# A minibinder interface on a fungal oxidoreductase

The target was an oxidoreductase from leotiomyceta, possibly a single domain of it, with the sequence: MASLKDKVIAVTGAAGGIGSTTAVILASRGADLSLADRDLKALDRIAAEIRTTYKRDVLTTELDVSNSEQVNEWIASTVKHFSKLSGAVNLAGIVGKEFGLKAAHEVTDGDFDLVMATNVKGIMACQRAQLRHVEDGGSIVNTASVAGKMGMPNMLAYSASKHAVIGMTRVAAIENGHRNVRVNAIAPGSIDTKMLDIARQVNLSESDKGASPINRAGKPEEVGALIAFLLSDDAGFTTGAVYTIDGGLTP

The starting design was a minibinder of 67 residues: EMTVAEVIAAILKLDTSPVERFMIIELLQDYDDGSDSGNGDMSEEELAERLRQMLEQFLERAERRRR

Structure prediction before any mutation:
């Protein structure tokens, strides 16, 4: 397993299904964590679990990633608390209010702006603050989507935002290779987070109607393991890459 | 008015595409990832309404495919 011993990793979206599972995995591999999300109560529960089970240090911050001043304060407080920053995972994102419903000619400016503020400006601001503070040899992982690699109907704002994440990843990777700072994106397909009795009851993850060669939804743990690899020194020659994790849906 | 579970069950009886399944899973993940305050939060009732609207679109697509 990829070691993260004594690394300090900043994580946005840390209260979410992928984010909480990822935080646990990173701690289990020896990382200390700075966890950020809008849901501070959920963050504090995850932090308590990590401190008790893995004996790692955890800082929690209530954060709206679209607020650049909050992002700057979060990273500054992370470095103040841990004396370094080794890497980051930028998982925070939203689908928007019109996701799945509006065609391209029907998208409203309000929903478009809402999605772009979180998914694009939010990652830009987080990556910017992280690049300013990350130690040489560090690693940043951004979260795109399979929707950032192809067109899908009825999700113009979401898809555009995820394409932009890939662009920002590549620019940051090129600019920071001289410091051995690596910047990569993951592009998840359908990931079954164990969050609602409703989703579990209908068992969307085991549908045989999927087109992917691995005919199921992915597990959050599978995404977390990929993230841990990309953050680790084992990924030392990997930068500017987009890692699809979708069971072969978009080969 | 159909509940979230009833709408999802109805959607699963349709011949949904991989993209349509991706849409459902992403929406459910976003709902579950929602925070406690106003920006982007969605109640279960709001989730049910969005799923009902998606079901209408999937039904219309299925009807067009039969023609």
């Amino acid at each position: 397993m990829a070691s993260l011993k004594d690394k300090v990793i900043a994580v946005t979206g840390a209260a979410g299904g992928i984010g909480s599972t990822t935080a646990v995995i990173l701690a289990s591999r020896g990382a200390d964590l700075s966890l950020a999300d809008r849901d501070l109560k959920a963050l504090d529960r995850i932090a308590a679990e990590i401190r008790t089970t893995y004996k790692r240090d955890v800082l929690t911050t209530e954060l709206d990633v679209s607020n650049s001043e909050q992002v700057n304060e979060w990273i500054a407080s992370t470095v103040k608390h841990f004396s370094k920053l080794s890497g980051a995972v930028n998982l925070a994102g939203i689908v928007g209010k019109e996701f799945g419903l509006k065609a391209a000619h029907e998208v409203t400016d309000g929903d478009f702006d809402l999605v772009m503020a979180t998914n694009v400006k939010g990652i830009m601001a987080c990556q910017r603050a992280q690049l300013r503070h990350v130690e040489d040899g560090g690693s940043i992982v951004n979260t795109a989507s399979v929707a950032g690699k192809m067109g899908m109907p009825n999700m113009l704002a979401y898809s555009a935002s995820k394409h932009a994440v890939i662009g920002m990843t590549r620019v940051a990777a090129i600019e920071n290779g001289h410091r051995n700072v690596r910047v990569n994106a993951i592009a998840p397909g359908s990931i079954d987070t164990k969050m609602l009795d409703i989703a579990r009851q209908v068992n969307l993850s085991e549908s045989d109607k999927g087109a992917s060669p691995i005919n199921r939804a992915g597990k959050p743990e599978e995404v977390g393991a990929l993230i841990a690899f990309l953050l680790s020194d084992d990924a030392g020659f990997t930068t500017g890459a987009v890692y699809t994790i979708d069971g072969g849906l978009t080969p | 008015e159909m509940t979230v579970a009833e709408v999802i069950a109805a959607i699963l009886k349709l011949d949904t595409s991989p993209v349509e399944r991706f849409m459902i899973i992403e929406l459910l993940q976003d709902y579950d990832d929602g925070s406690d305050s106003g920006n982007g939060d969605m109640s279960e009732e709001e989730l049910a309404e969005r799923l009902r609207q998606m079901l209408e679109q999937f039904l219309e697509r299925a009807e067009r495919r039969r023609r």

The binder's second helix lay along a site lined by target Val95, Phe99, Met152, Tyr158 and Thr193. Its first helix faced the region around target Val202, and its third met the target loop from Gly96 to Leu101.

All structures and binding rankings here were computed predictions, not measurements. Each mutant was made from the best binder so far, the incumbent, and compared with it. Mutations were carried forward only when a mutant became the incumbent.

## The central helix and its flanks

The first mutant, Leu14 to Phe, Gln29 to Leu and Arg50 to Lys, ranked about level with the starting design. Lys50 kept arginine's hydrogen bonds to the target backbone at Lys97 and Phe99, lost the one to Gly96, and reached Leu101. Leu29 added contact with target Ile18, while Phe14 found no steady partner.

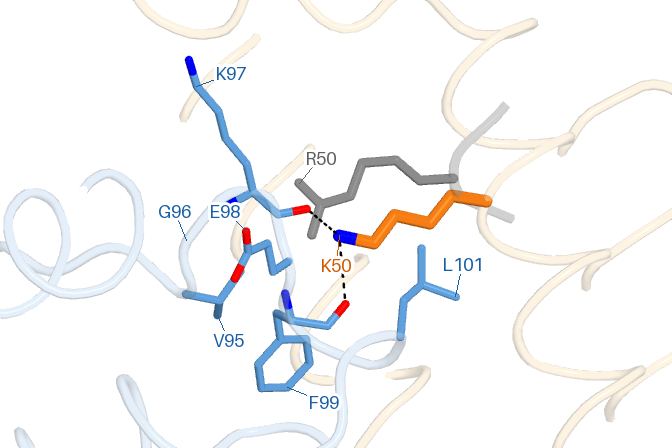
Arg50 to Lys beside target Gly96, Lys97 and Phe99, with the old side chain in gray, the new one in orange and target residues in blue. Only one of the repeated predictions is pictured each time, with dashes for its possible hydrogen bonds; the text goes by what most predictions agree on, which may be fewer bonds.

Changing Ala5 to Glu and Leu27 to Trp made the design rank worse. Both positions had only grazed the target; now Glu5 lay against target Ile198 and Val202, and Trp27 against target Phe99. A charge beside hydrophobic residues, or crowding by the large indole, may have outweighed the added contact.

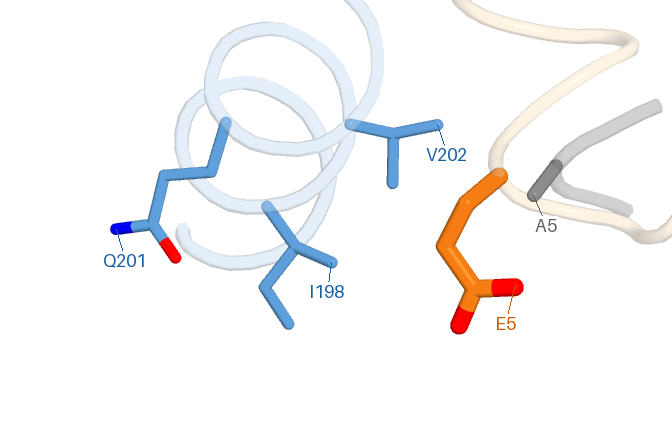
Ala5 to Glu beside target Ile198, Gln201 and Val202.

A mutant combining Ala9 to Val, Ser17 to Thr and Asp32 to Glu ranked better and became the incumbent. Asp32 had rested against target Met195, whereas Glu32 also reached Thr193 and Lys194 and hydrogen-bonded to the backbone of Lys194 and Met195. The extra methylene plausibly brought the carboxylate to the start of this target helix, where exposed amides suit an acid. Val9 also gained contact with target Ala199 and Asn203, so the credit could not be assigned. Thr17 stayed off the interface.

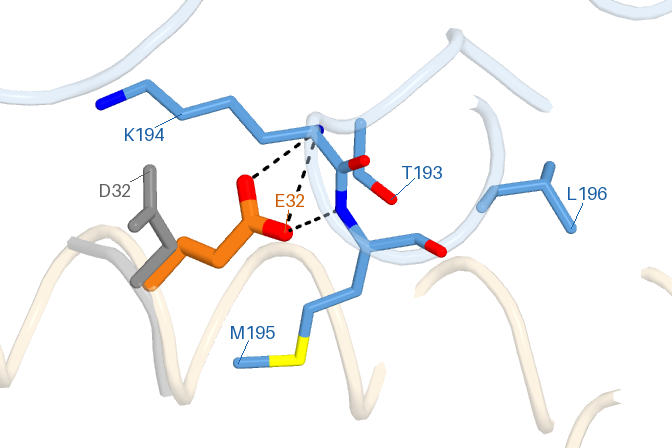
Asp32 to Glu beside target Thr193, Lys194 and Met195.

With Met23 to Asn, Asp36 to Arg and Met54 to Leu, the design ranked worse. Met23 had covered target Pro153 and Met155, but the shorter, polar Asn23 hardly reached the target, a likely cost on a hydrophobic patch. Leu54 preserved methionine's contacts, and Arg36 gained a hydrogen bond to the backbone of target Ala15.

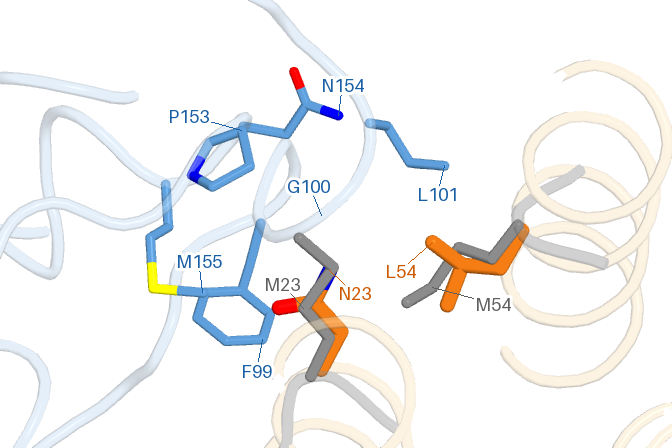
Met23 to Asn and Met54 to Leu near target Gly100, Leu101, Pro153 and Met155.

## The target loop around Lys97

Pro18 to Gly together with Arg50 to Tyr ranked better, and both mutations were kept. Tyr50 retained the hydrogen bonds to the backbone of target Lys97 and Phe99 while adding packing against Phe99 and Leu101. A ring tipped with a hydroxyl seemed suited to this mix of exposed backbone and hydrophobic side chains. Gly18 largely gave up proline's contacts with target Ala211 and Leu249, though its flexibility may also have contributed.

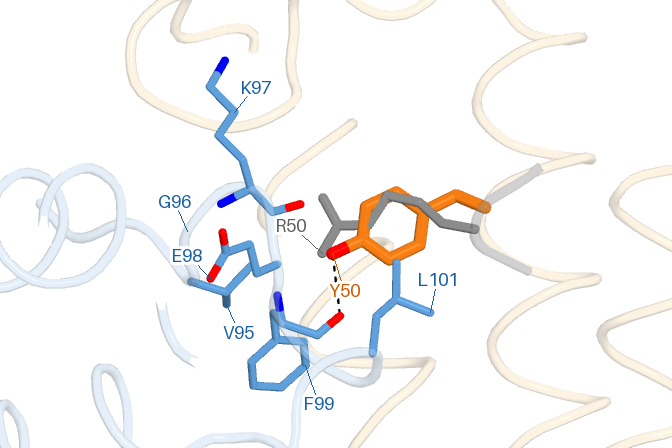
Arg50 to Tyr beside target Lys97, Phe99 and Leu101.

The next mutant, Asp30 to Ala with Asp41 to Pro, ranked far worse. Ala30 still touched target Val95 but no longer Ile94. Pro41 lost the salt bridge to target Lys97, and binder Gly38 lost its backbone hydrogen bond to the same residue. Proline may have distorted the binder loop as well as removing its charge.

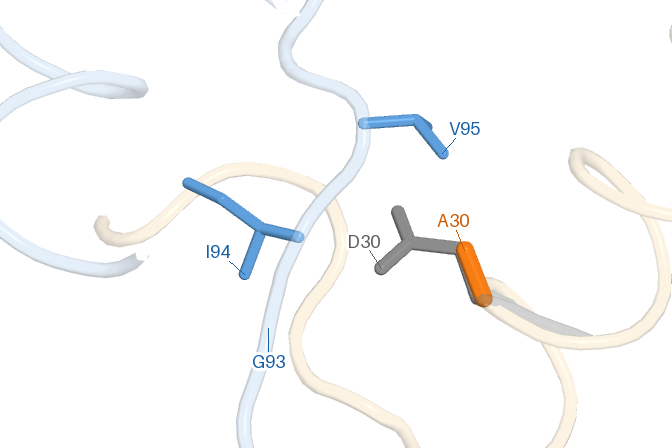
Asp30 to Ala beside target Gly93, Ile94 and Val95.

## The edges near target Lys209 and Arg38

Val4 to Pro, Arg21 to Tyr and Ser35 to Thr left the ranking essentially unchanged. Tyr21 exchanged arginine's hydrogen bond to the backbone of target Lys209 for one to Asp208, and Pro4 remained against target Met195. Thr35 settled against target Arg38, but binder Asp36 lost its salt bridge there, so gains and losses may have cancelled.

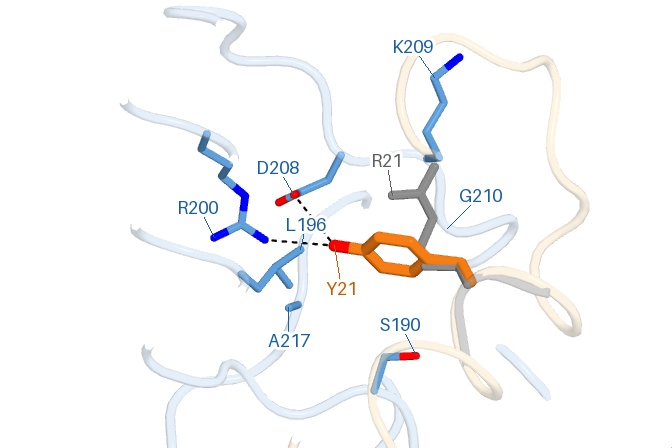
Arg21 to Tyr near target Ser190, Asp208, Lys209 and Gly210.

After Asp36 to Ile and Gln57 to Val, the design again ranked about the same. Ile36 simply leaned on target Arg38, giving up both that salt bridge and a backbone hydrogen bond to target Lys97. Val57 made firmer contact with target Leu101. Either the polar bonds of Asp36 mattered little, or new contacts compensated.

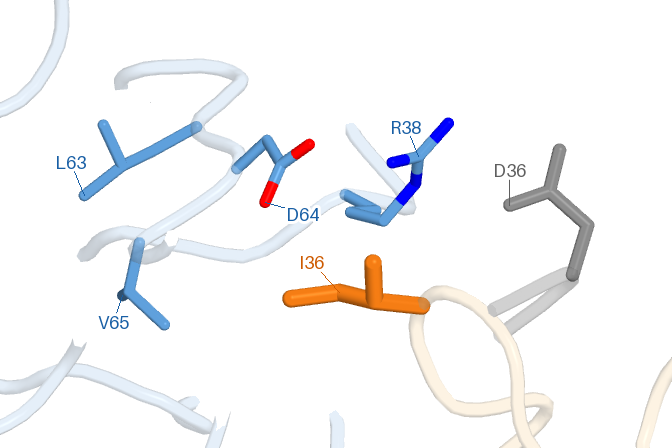
Asp36 to Ile near target Arg38 and Asp64, with the old binder superimposed on the new pose.

## The face of the central helix

Replacing Phe22 with Ile and Glu26 with Lys gave a mutant that ranked worse. Ile22 kept target Val146 and Met152 and reached Leu249, but lost the ring's contacts with Ala147, Met155 and Gly189. Lys26 stayed against target Phe99 without glutamate's hydrogen bond to Tyr158. Poorer filling of the pocket, the reversed charge or both could have been responsible.

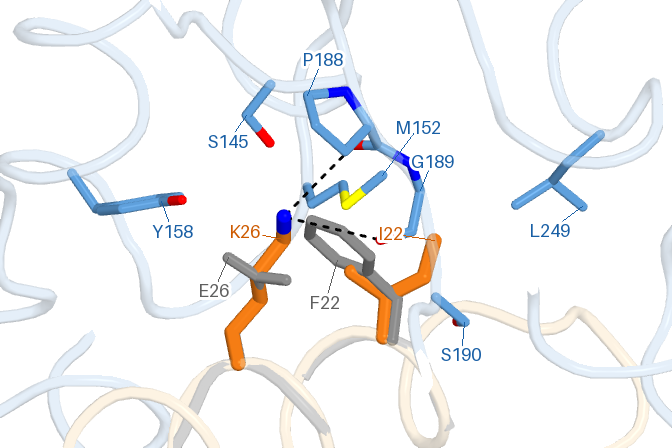
Phe22 to Ile and Glu26 to Lys near target Met152, Tyr158, Gly189 and Leu249.

The pairing of Leu27 to Phe and Leu47 to Tyr ranked far worse. Phe27 touched target Phe99 as leucine had, and Tyr47 lost only a glancing contact with target Met195. Elsewhere, binder Asp30 parted from target Ile94, and binder Gly38 lost its bond to target Lys97. These modest changes did not explain so large a drop.

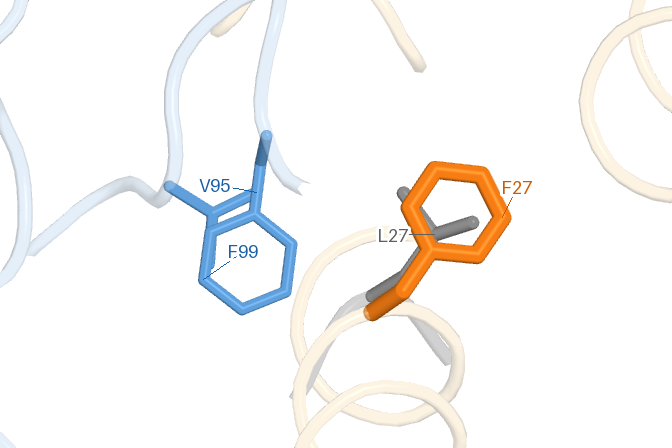
Leu27 to Phe beside target Val95 and Phe99.

## The binder loops and their neighbouring helices

The mutant carrying Leu28 to Tyr, Asn39 to Tyr and Tyr50 to Ser ranked worse. Tyr28 shifted toward target Lys194 and Ile198, and Tyr39 spread over target Val95 to Lys97, moving its backbone partner from Gly96 to Phe99. Ser50, however, only brushed target Leu101. Its hydroxyl probably sat on too short a side chain to replace tyrosine's bonds and packing.

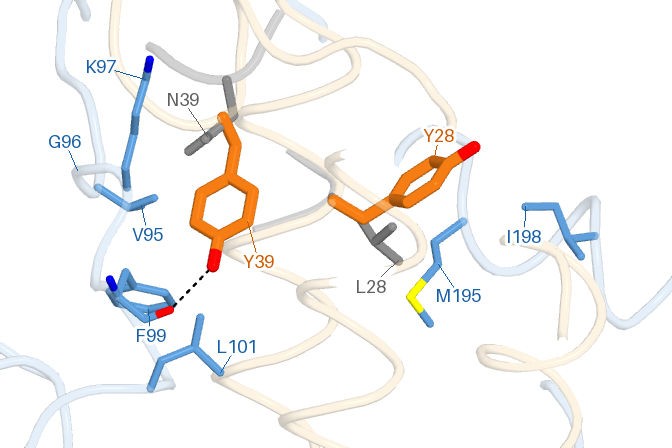
Asn39 to Tyr and Leu28 to Tyr with target Gly96, Lys97, Phe99, Met195 and Ile198.

Lys13 to Thr, Thr16 to Val and Gln53 to Glu made no appreciable difference to the ranking. Thr13 loosened lysine's contact with target Glu206, Val16 had no stable partner, and Glu53 moved against target Leu101. These positions appeared peripheral.

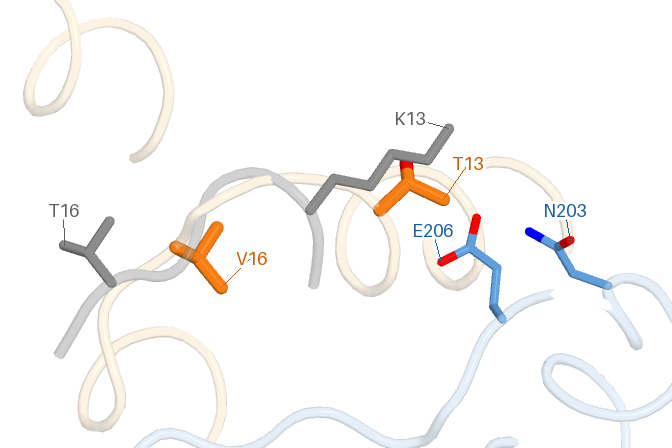
Lys13 to Thr and Thr16 to Val with target Asn203 and Glu206.

When Asp41 to Met was combined with Tyr50 to Ala, the design ranked worse. Met41 lost the salt bridge to target Lys97, and Ala50 lost tyrosine's hydrogen bonds and nearly all its packing. This agreed with the earlier losses of Asp41 and Tyr50, although neither position was tested alone.

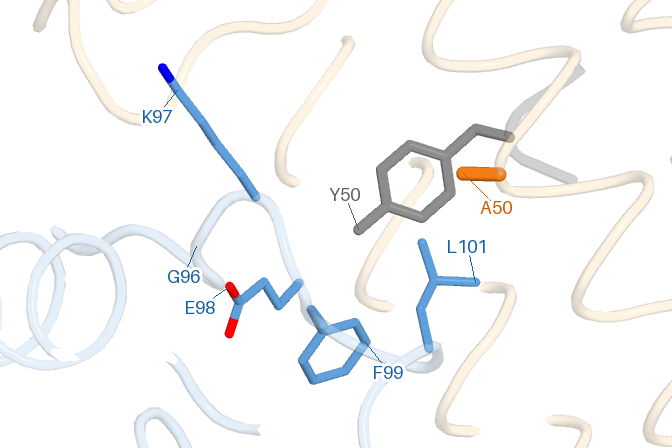
Tyr50 to Ala beside target Lys97, Phe99 and Leu101.

Glu32 to Thr, Ser37 to Tyr and Asn39 to His together ranked worse. Tyr37 made firmer contact than serine with target Arg38, Ile94 and Leu114 and hydrogen-bonded to Asp64, while His39 kept the bond to target Gly96. Thr32 lost glutamate's hydrogen bonds to target Thr193, Lys194 and Met195, which may have cost more than the loop gained.

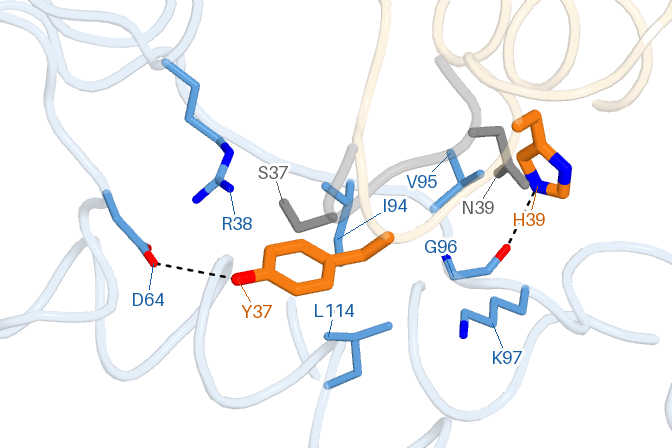
Ser37 to Tyr and Asn39 to His near target Arg38, Asp64, Gly96 and Lys97.

Mutating Leu27 to Arg and Leu28 to Ile also left the design ranking worse. Ile28 preserved the contacts with target Thr193 and Met195. Arg27 traded packing against target Phe99 for a hydrogen bond to the Gly96 backbone, perhaps a poor return for placing a charge in hydrophobic surroundings.

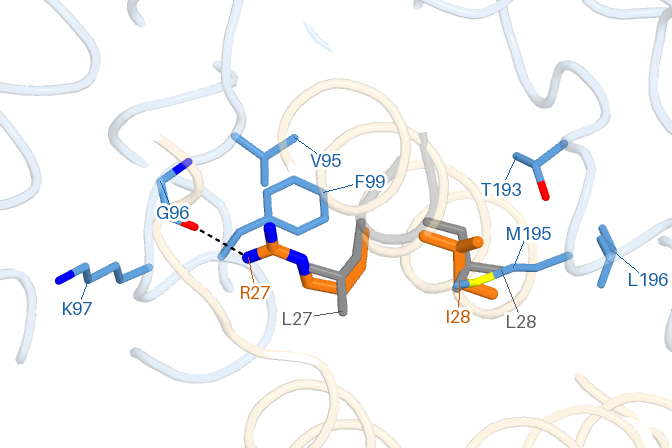
Leu28 to Ile and Leu27 to Arg with target Gly96, Phe99, Thr193 and Met195.

## The interface as a whole

The best design overall carried Ala9 to Val, Ser17 to Thr, Pro18 to Gly, Asp32 to Glu and Arg50 to Tyr. It ranked better than the start, and its interface was predicted with confidence.

Its sequence was: EMTVAEVIVAILKLDTTGVERFMIIELLQDYEDGSDSGNGDMSEEELAEYLRQMLEQFLERAERRRR

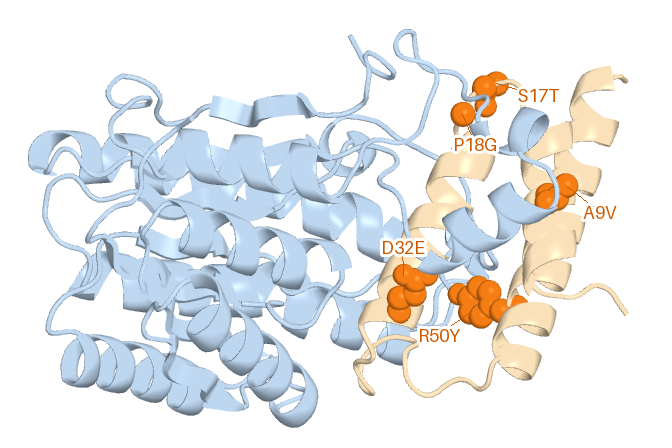
The final complex, with the target in pale blue, the binder in pale orange and the side chains that differ from the start as orange spheres.

Because mutations always came in groups, the preferences of individual positions remained inferences. On the binder's central helix, the predictions favored an aromatic ring at 22 and a long hydrophobic side chain at 23, both against target Met155, and leucine at 27 against target Phe99. They also favored acids on that helix: Glu26 bonding to target Tyr158, Asp30 beside target Ile94, and Glu32 reaching the backbone of target Lys194 and Met195.

On the flanks, the predictions favored a small branched side chain at binder position 9 near target Ala199, an acid at 41 paired with target Lys97, and tyrosine at 50 to both cover and hydrogen-bond to that target loop.

The changes to avoid, by these predictions, were aromatic or positively charged residues at 27, short side chains at 23, 32 or 50, and removal of the ring at 22 or the acids at 26, 30 and 41. Extra contact at the edges did not make up for such changes in predicted binding.